# Fitting a minibinder to a COX assembly protein

A surface that mixes positive charges, polar groups and very small residues poses an awkward chemical problem. Charged and polar groups give up water when buried and need partners in return, while small residues offer little to grip. The largely helical site considered here, on a COX assembly mitochondrial protein from Chlamydomonadales, is such a surface.

Target: MGWWPWGTSSASKEATAKQTAKLERKCRHCRTGLAGCRKANVDDPGACKNLEIRLVACFAEGLCKPDADEHRRCYSSLYKTGLYKGVGHCGEYEERMKACLRKQKLYPFP

Starting binder, 87 residues: MDKTKEYLEKLIEIYEELKKELGEDTDLIKELKELIKEVKKDLKFQEKDMFQMLPYSILYELEEIPSEKLKEIRDKLKKLVKEINKN

Predicted starting complex, target first:
Amino acid sequence: MGWWPWGTSSASKEATAKQTAKLERKCRHCRTGLAGCRKANVDDPGACKNLEIRLVACFAEGLCKPDADEHRRCYSSLYKTGLYKGVGHCGEYEERMKACLRKQKLYPFP
Amino acid sequence: MDKTKEYLEKLIEIYEELKKELGEDTDLIKELKELIKEVKKDLKFQEKDMFQMLPYSILYELEEIPSEKLKEIRDKLKKLVKEINKN
């Protein structure tokens, strides 16, 4: 009952670390793009918020897929209407992805 | 009006120059190939997030490689990034 691996420290932590390492490799371009954007826009950190959400979504695709799927659906719809600016109507789904990653201690990103 | 495809073609030309200098077997070149593939897929669905990321990712990776051979490519990319941001 309590033995089921939810909360088992050693094996559960190792499995999560392996999955996180795979996601770090998969999402590398989102991370380097965000870093490059911030370096190029030192005086306007808000310029890179869209890329930050992109990095969140990349990790969520692996660890929080239902939330990531809902976010993708919302952004596809918003993009079609021409209302996309990287912030706004899909904020609820952005926060859901962040909350899920926070529970796994992966957000905020270092 | 929509210069995104024109800019993507210019970024692909920069990628091809990098591939010539670094070699197709290089991990960086393999990863950039996959990133460009993702960008084209996103643009097919009218999503521009990966396109916005591509030039910054290339620029970041080039700054990590201390090579005079890449200086001309780096300068070309910096000029293109400024042009893209003007839109």

All structures and outcomes here are computed: they come from predicted models of the complex, and no assay stands behind them. Each mutant is built on, and compared with, the baseline, meaning the best design so far. Substitutions are always in the binder.

## 1. Met50→Ile

Met50 lies in binder helix 3. The starting design has no reliable placement on the target, so its contacts are unknown. The substitution is computed to be strongly favorable and gives a new baseline. Ile50 only grazes target Arg54, too little to explain the gain. Its stiffer, branched side chain may help settle the binder's own packing.

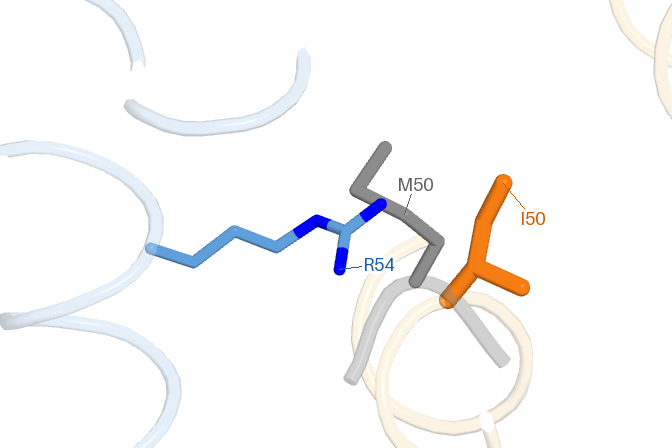
Met50→Ile beside target Arg54, with the old side chain gray, the new one orange and target residues blue. In every panel, a dashed line is a polar contact in that particular model; the description keeps to bonds found in a majority of the models.

## 2. Glu47→Lys/Pro55→Ala

Glu47, in a loop, rests against target Tyr79, while Pro55 in helix 3 has no consistent target contact. The pair is predicted to be advantageous, and both are carried forward. Lys47 lies against target Tyr75 as well as Tyr79, and Ala55 remains out of contact. Lysine's long chain suits aromatic faces and alanine suits a helix, so either could be responsible.

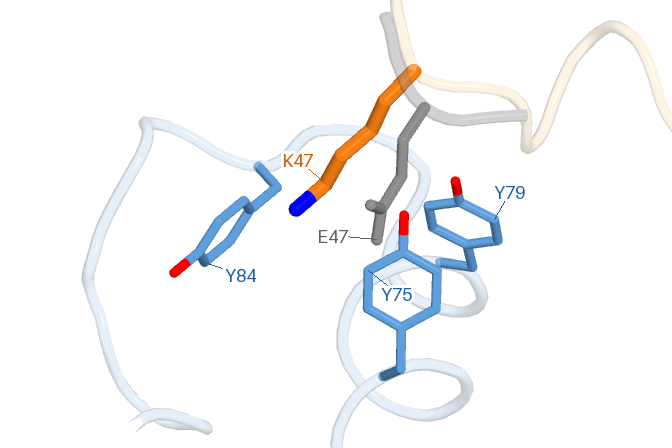
Glu47→Lys with target Tyr75, Tyr79 and Tyr84, the old binder superimposed on the new pose.

## 3. Asp49→Glu/Ser57→Gln

In helix 3, Asp49 forms a salt bridge with target Arg54, and Ser57 hydrogen-bonds to target His29 and Thr32. Lengthening both is computed to be highly unfavorable, so the baseline stands. Glu49 trades the bridge for a hydrogen bond to target Asn50. Gln57 keeps its neighbors but loses both hydrogen bonds, and binder Glu31 loses one to His29. Either longer side chain may overshoot its partners.

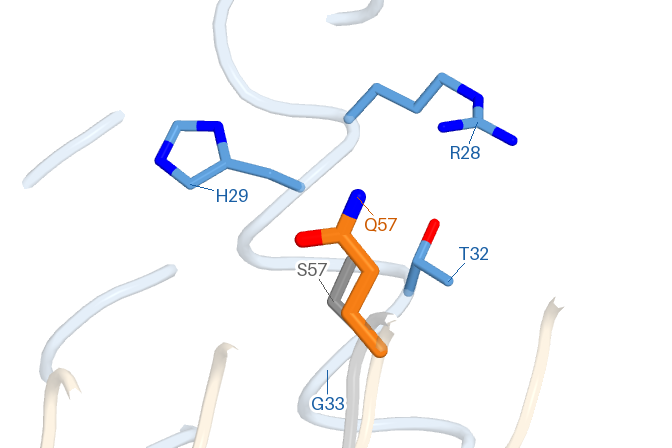
Ser57→Gln with target Arg28, His29, Thr32 and Gly33.

## 4. Phe45→Lys/Met53→Tyr

Loop residue Phe45 makes no lasting target contact, whereas Met53 in helix 3 nestles against target His29, Cys30 and Arg54. This mutant is predicted to be severely damaging and is dropped. The model can no longer place the binder with confidence. A rigid ring may not fit where flexible methionine does, although this pair alone cannot assign blame.

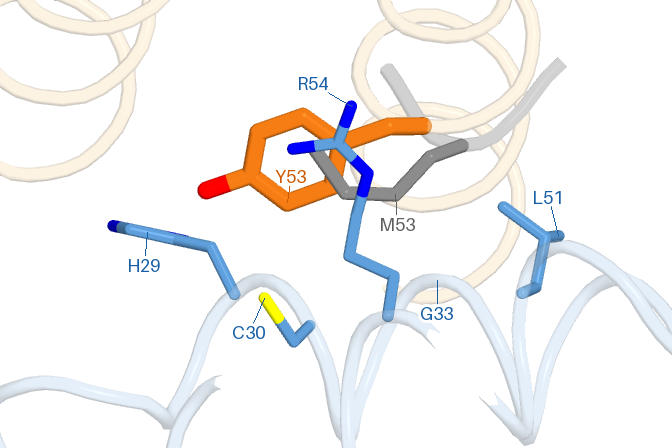
Met53→Tyr among target His29, Cys30, Gly33, Leu51 and Arg54.

## 5. Glu61→Met

Glu61 in helix 3 makes a salt bridge with target Arg28. Methionine here is computed to be unfavorable, and glutamate stays. Met61 finds no stable contact, and binder Ser57 loses its hydrogen bond to target His29. The charge pair probably helps hold this stretch of helix in position.

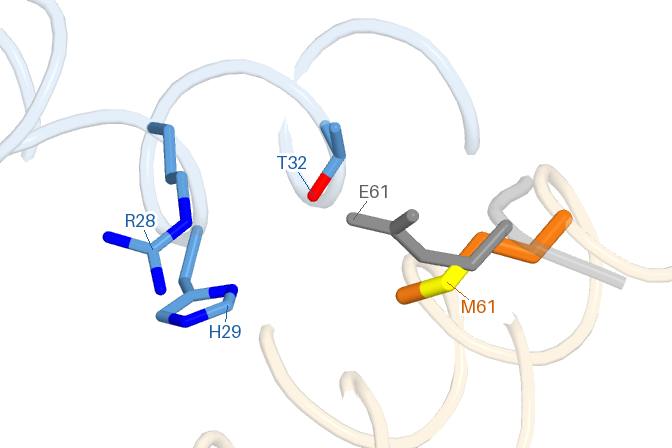
Glu61→Met near target Arg28, His29 and Thr32.

## 6. Leu35→Gln/Phe45→Lys

Leu35 in helix 2 leans on target His29, and Phe45 has no regular partner on the target. The two substitutions are predicted to be tolerated, with no real gain, and neither is kept. Gln35 still touches His29, and Lys45 stays clear. Binder Asp49 gains contact with target Asn50, while binder Glu31 loses its hydrogen bond to His29. Since Lys45 is accepted here, Tyr53 becomes the likelier cause in mutant 4.

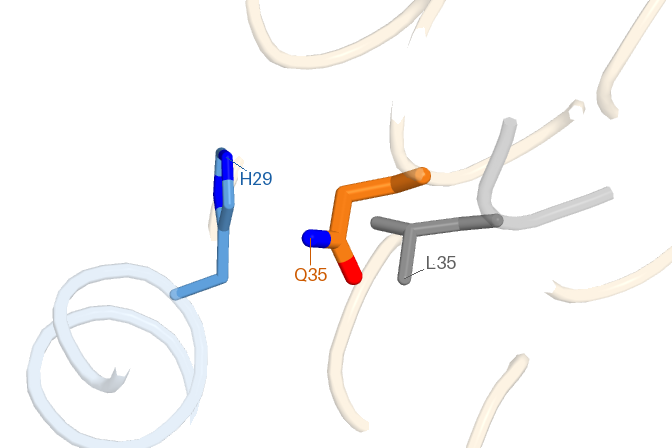
Leu35→Gln beside target His29.

## 7. Glu63→Lys

Glu63 in helix 3 lies against target Lys39 and forms a salt bridge with it. Reversing the charge is computed to be essentially neutral, leaving the baseline as it is. Lys63 puts two positive charges close together at little apparent cost, perhaps because water screens them.

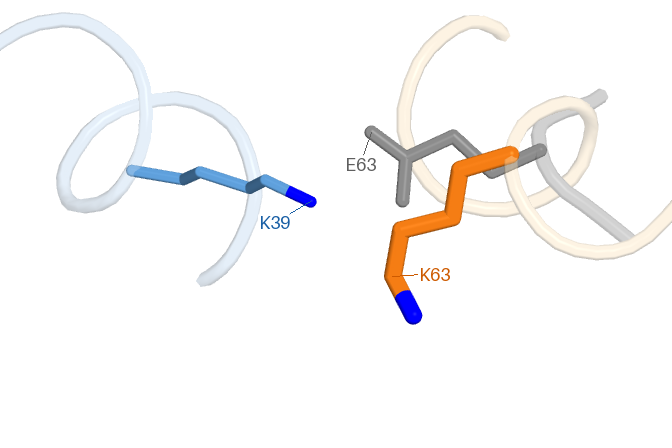
Glu63→Lys beside target Lys39.

## 8. Glu63→Pro

The same glutamate, paired with target Lys39, now becomes proline. This is predicted to be tolerated, though without a gain to carry forward. Pro63 has no persistent target contact, while binder Glu61 picks up packing and a hydrogen bond with target Thr32. Taken with mutant 7, this suggests that the Lys39 bridge contributes little.

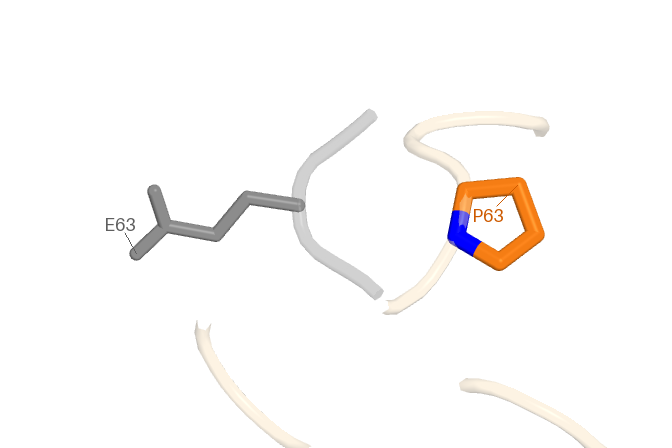
Glu63→Pro, with the old binder superimposed on the new pose and no target residue near enough to draw.

## 9. Phe45→Ser/Met53→Glu

Phe45 does not consistently touch the target, and Met53 sits against target His29, Cys30 and Arg54. Together the substitutions are computed to be favorable, and this mutant becomes the baseline. Glu53 keeps all three neighbors, adding a hydrogen bond to His29 and a salt bridge to Arg54. Binder Leu54 also reaches His29, while binder Glu31 and Ser57 lose their hydrogen bonds to it. Glutamate plausibly supplies methionine's reach plus a matching charge, but Ser45, though out of contact, may contribute.

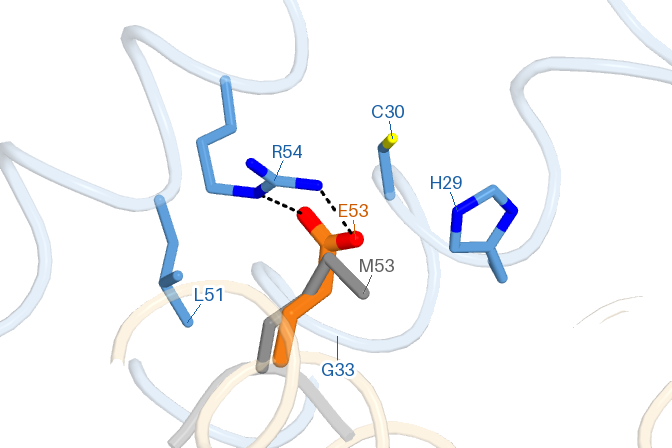
Met53→Glu among target His29, Cys30, Gly33, Leu51 and Arg54.

## 10. Glu53→Tyr/Ser57→Ala

Glu53 links target His29 and Arg54 and touches Cys30, while Ser57 hydrogen-bonds to target Thr32. Replacing both is predicted to be very damaging, and the baseline holds. No dependable complex emerges. Tyr53 has now appeared twice with this result, which suggests a poor fit for the ring, although losing the serine hydroxyl may add to the cost.

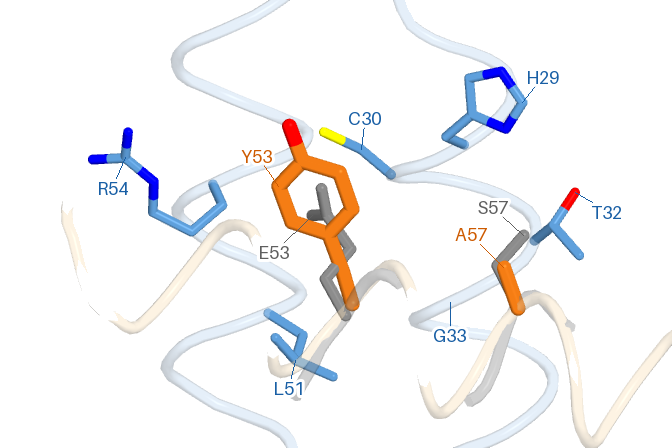
Glu53→Tyr/Ser57→Ala with target His29, Cys30, Thr32, Gly33, Leu51 and Arg54.

## 11. Glu53→Asp

This substitution keeps the charge but removes one methylene from the side chain that meets target His29, Cys30 and Arg54. The computed effect is unfavorable, so Glu53 remains. Asp53 preserves the hydrogen bond and the salt bridge but no longer packs against Cys30 or Arg54. Length therefore seems to matter even when the polar partners are satisfied.

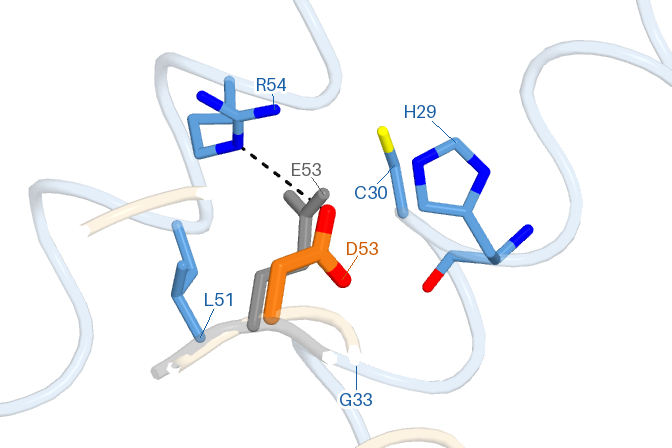
Glu53→Asp among target His29, Cys30, Gly33, Leu51 and Arg54.

## 12. Tyr56→Phe/Glu61→Asp

Tyr56 in helix 3 covers target Gly33, Gly36, Cys37 and Ala40 and hydrogen-bonds to Asn41 in a target loop. Glu61 pairs with target Arg28. These conservative substitutions are computed to be strongly unfavorable and are discarded. The binder's placement becomes uncertain. Phenylalanine lacks the hydroxyl for Asn41, and aspartate may fall short of Arg28, but the two effects cannot be separated.

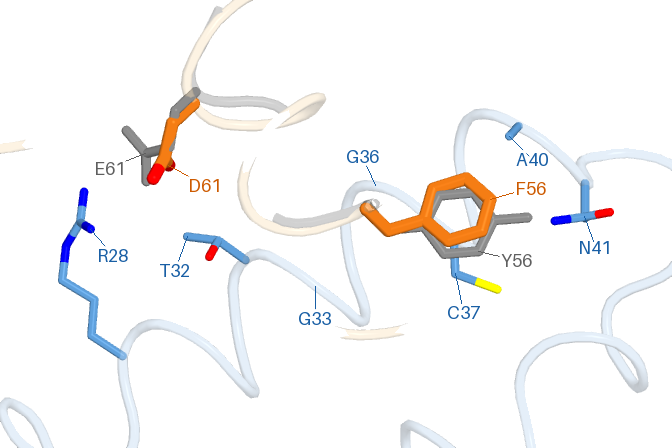
Tyr56→Phe/Glu61→Asp superimposed on the earlier design's pose, with target Arg28, Thr32, Gly33, Gly36, Cys37, Ala40 and Asn41.

## 13. Asp49→Gln/Glu63→Asp

In the current baseline, Asp49 hydrogen-bonds to target Asn50 and Tyr75, and Glu63 bridges to target Lys39. The combination is predicted to be highly damaging and is not adopted. It yields no trustworthy pose. Position 63 accepted more drastic changes on an earlier baseline, so suspicion falls on Gln49, which is longer than aspartate and uncharged.

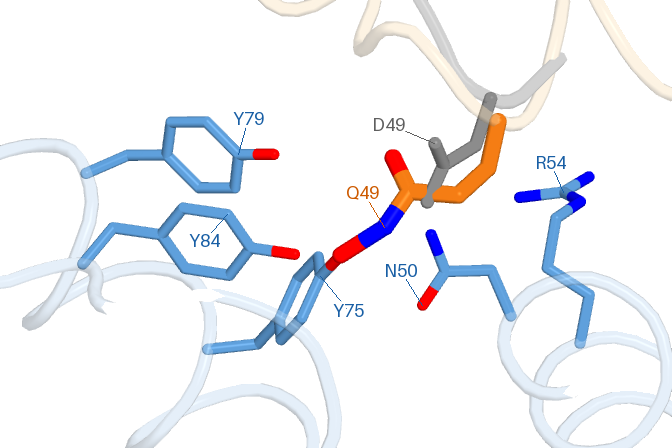
Asp49→Gln with target Asn50, Arg54, Tyr75, Tyr79 and Tyr84.

## 14. Lys47→Val/Asp49→Gln

Lys47 lies along target Tyr75 and Tyr79, close to where Asp49 bonds to target Asn50 and Tyr75. A large unfavorable effect is computed, and both residues stay as they were. Again the model finds no convincing placement. Gln49 is the feature shared with mutant 13, though valine may also be too short to span the two tyrosines.

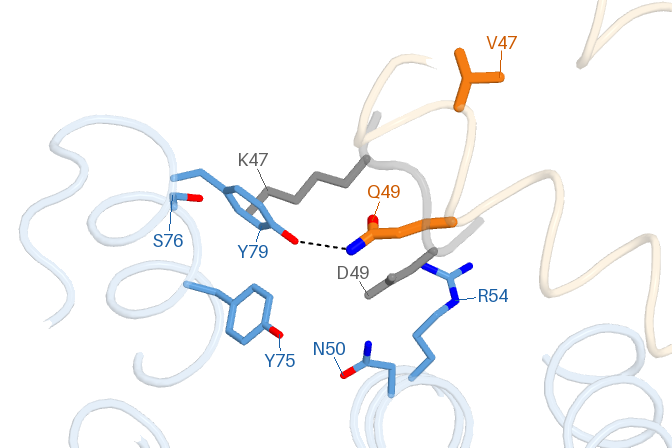
Lys47→Val/Asp49→Gln with target Asn50, Arg54, Tyr75, Ser76 and Tyr79.

## 15. Gln52→Tyr/Leu54→Asn

In helix 3, Gln52 hydrogen-bonds to target Asn50, and Leu54 touches target His29. This mutant is predicted to be severely damaging and is set aside. Tyr52 loses the hydrogen bond and merely brushes target Leu51, while Asn54 still meets His29. Elsewhere, binder Glu31, Leu35 and Lys47 lose their links to target Arg28, His29 and Tyr75, respectively. New contacts appear, including binder Lys78 with target Ala40. The binder appears to shift, and either substitution could be the cause.

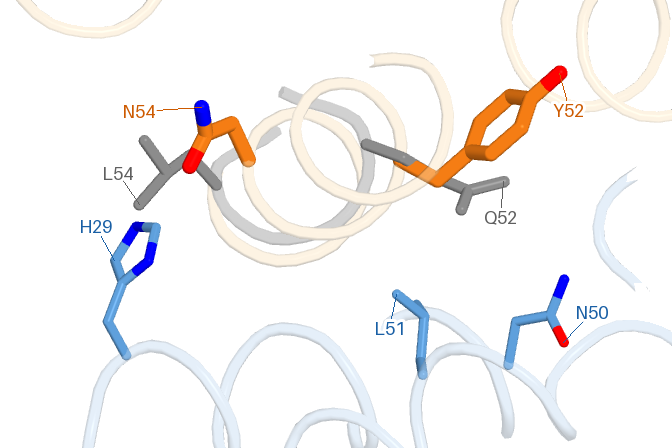
Gln52→Tyr/Leu54→Asn with target His29, Asn50 and Leu51.

## 16. Glu31→Arg/Asp49→Glu

Glu31 in helix 2 forms a salt bridge with target Arg28, and Asp49 bonds to target Asn50 and Tyr75. The pair is computed to be very unfavorable, so the baseline is retained. Arg31 gives up the bridge and hydrogen-bonds to target His29, while binder Glu53 loses its own bond to that histidine. Glu49 keeps the Tyr75 bond but only packs against Asn50 and target Arg54. Binder Leu35 and Ile50 also lose their contacts. Both the reversed charge and the longer acid may disturb the network.

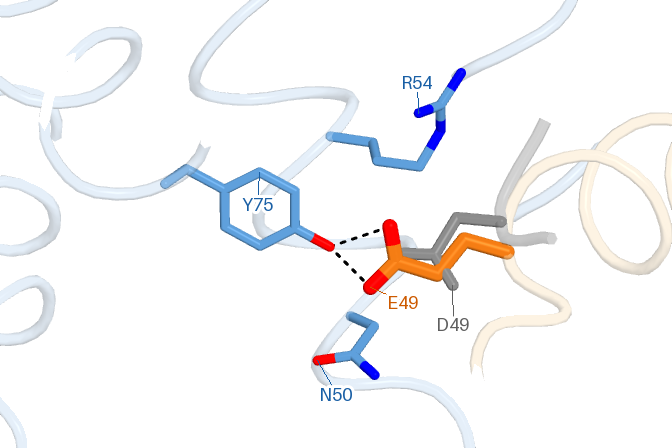
Asp49→Glu with target Asn50, Arg54 and Tyr75.

## What this target asks of a binder

The best design overall is mutant 9, carrying Phe45→Ser/Glu47→Lys/Met50→Ile/Met53→Glu/Pro55→Ala. It has a confidently modelled interface and is predicted to be strongly advantageous relative to the start.

Final binder: MDKTKEYLEKLIEIYEELKKELGEDTDLIKELKELIKEVKKDLKSQKKDIFQELAYSILYELEEIPSEKLKEIRDKLKKLVKEINKN

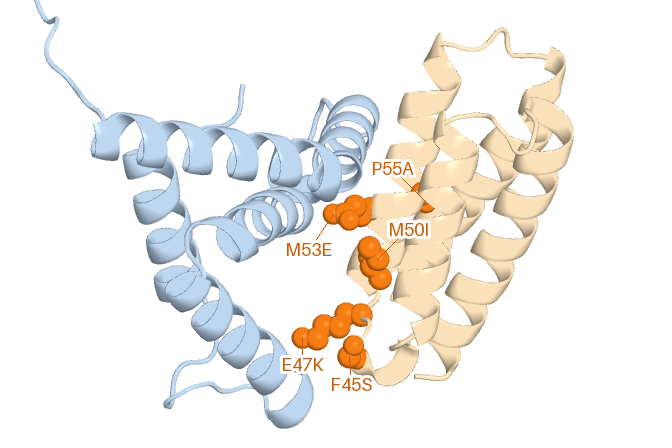
The final complex, with the target pale blue, the binder pale orange and side chains that differ from the start as orange spheres.

The predictions favor an interface carried by binder helix 3, with acids of suitable length. Glu53 reaches target His29, Cys30 and Arg54, while Glu61, joined by Glu31 from helix 2, pairs with target Arg28. Short Asp49 meets target Asn50 and Tyr75. Every mutant that replaces it fares much worse, though each carries a second substitution.

Ile50 brings a large computed gain by itself, despite little contact. The models also place binder Tyr56 and the untested Tyr60 over the target's glycine- and alanine-rich face. Binder Ser57 and Gln52 supply hydrogen bonds to target Thr32 and Asn50, and binder Lys47 spans the target's Tyr75 and Tyr79. Support for these residues comes only from contacts or paired substitutions. Binder positions 35, 45 and 63 appear permissive.

The predictions argue most directly against shortening the acid at binder position 53 or replacing Glu61 with a nonpolar residue. With less certainty, they also discourage a ring at 53, a longer side chain at 49 and a positive charge at 31.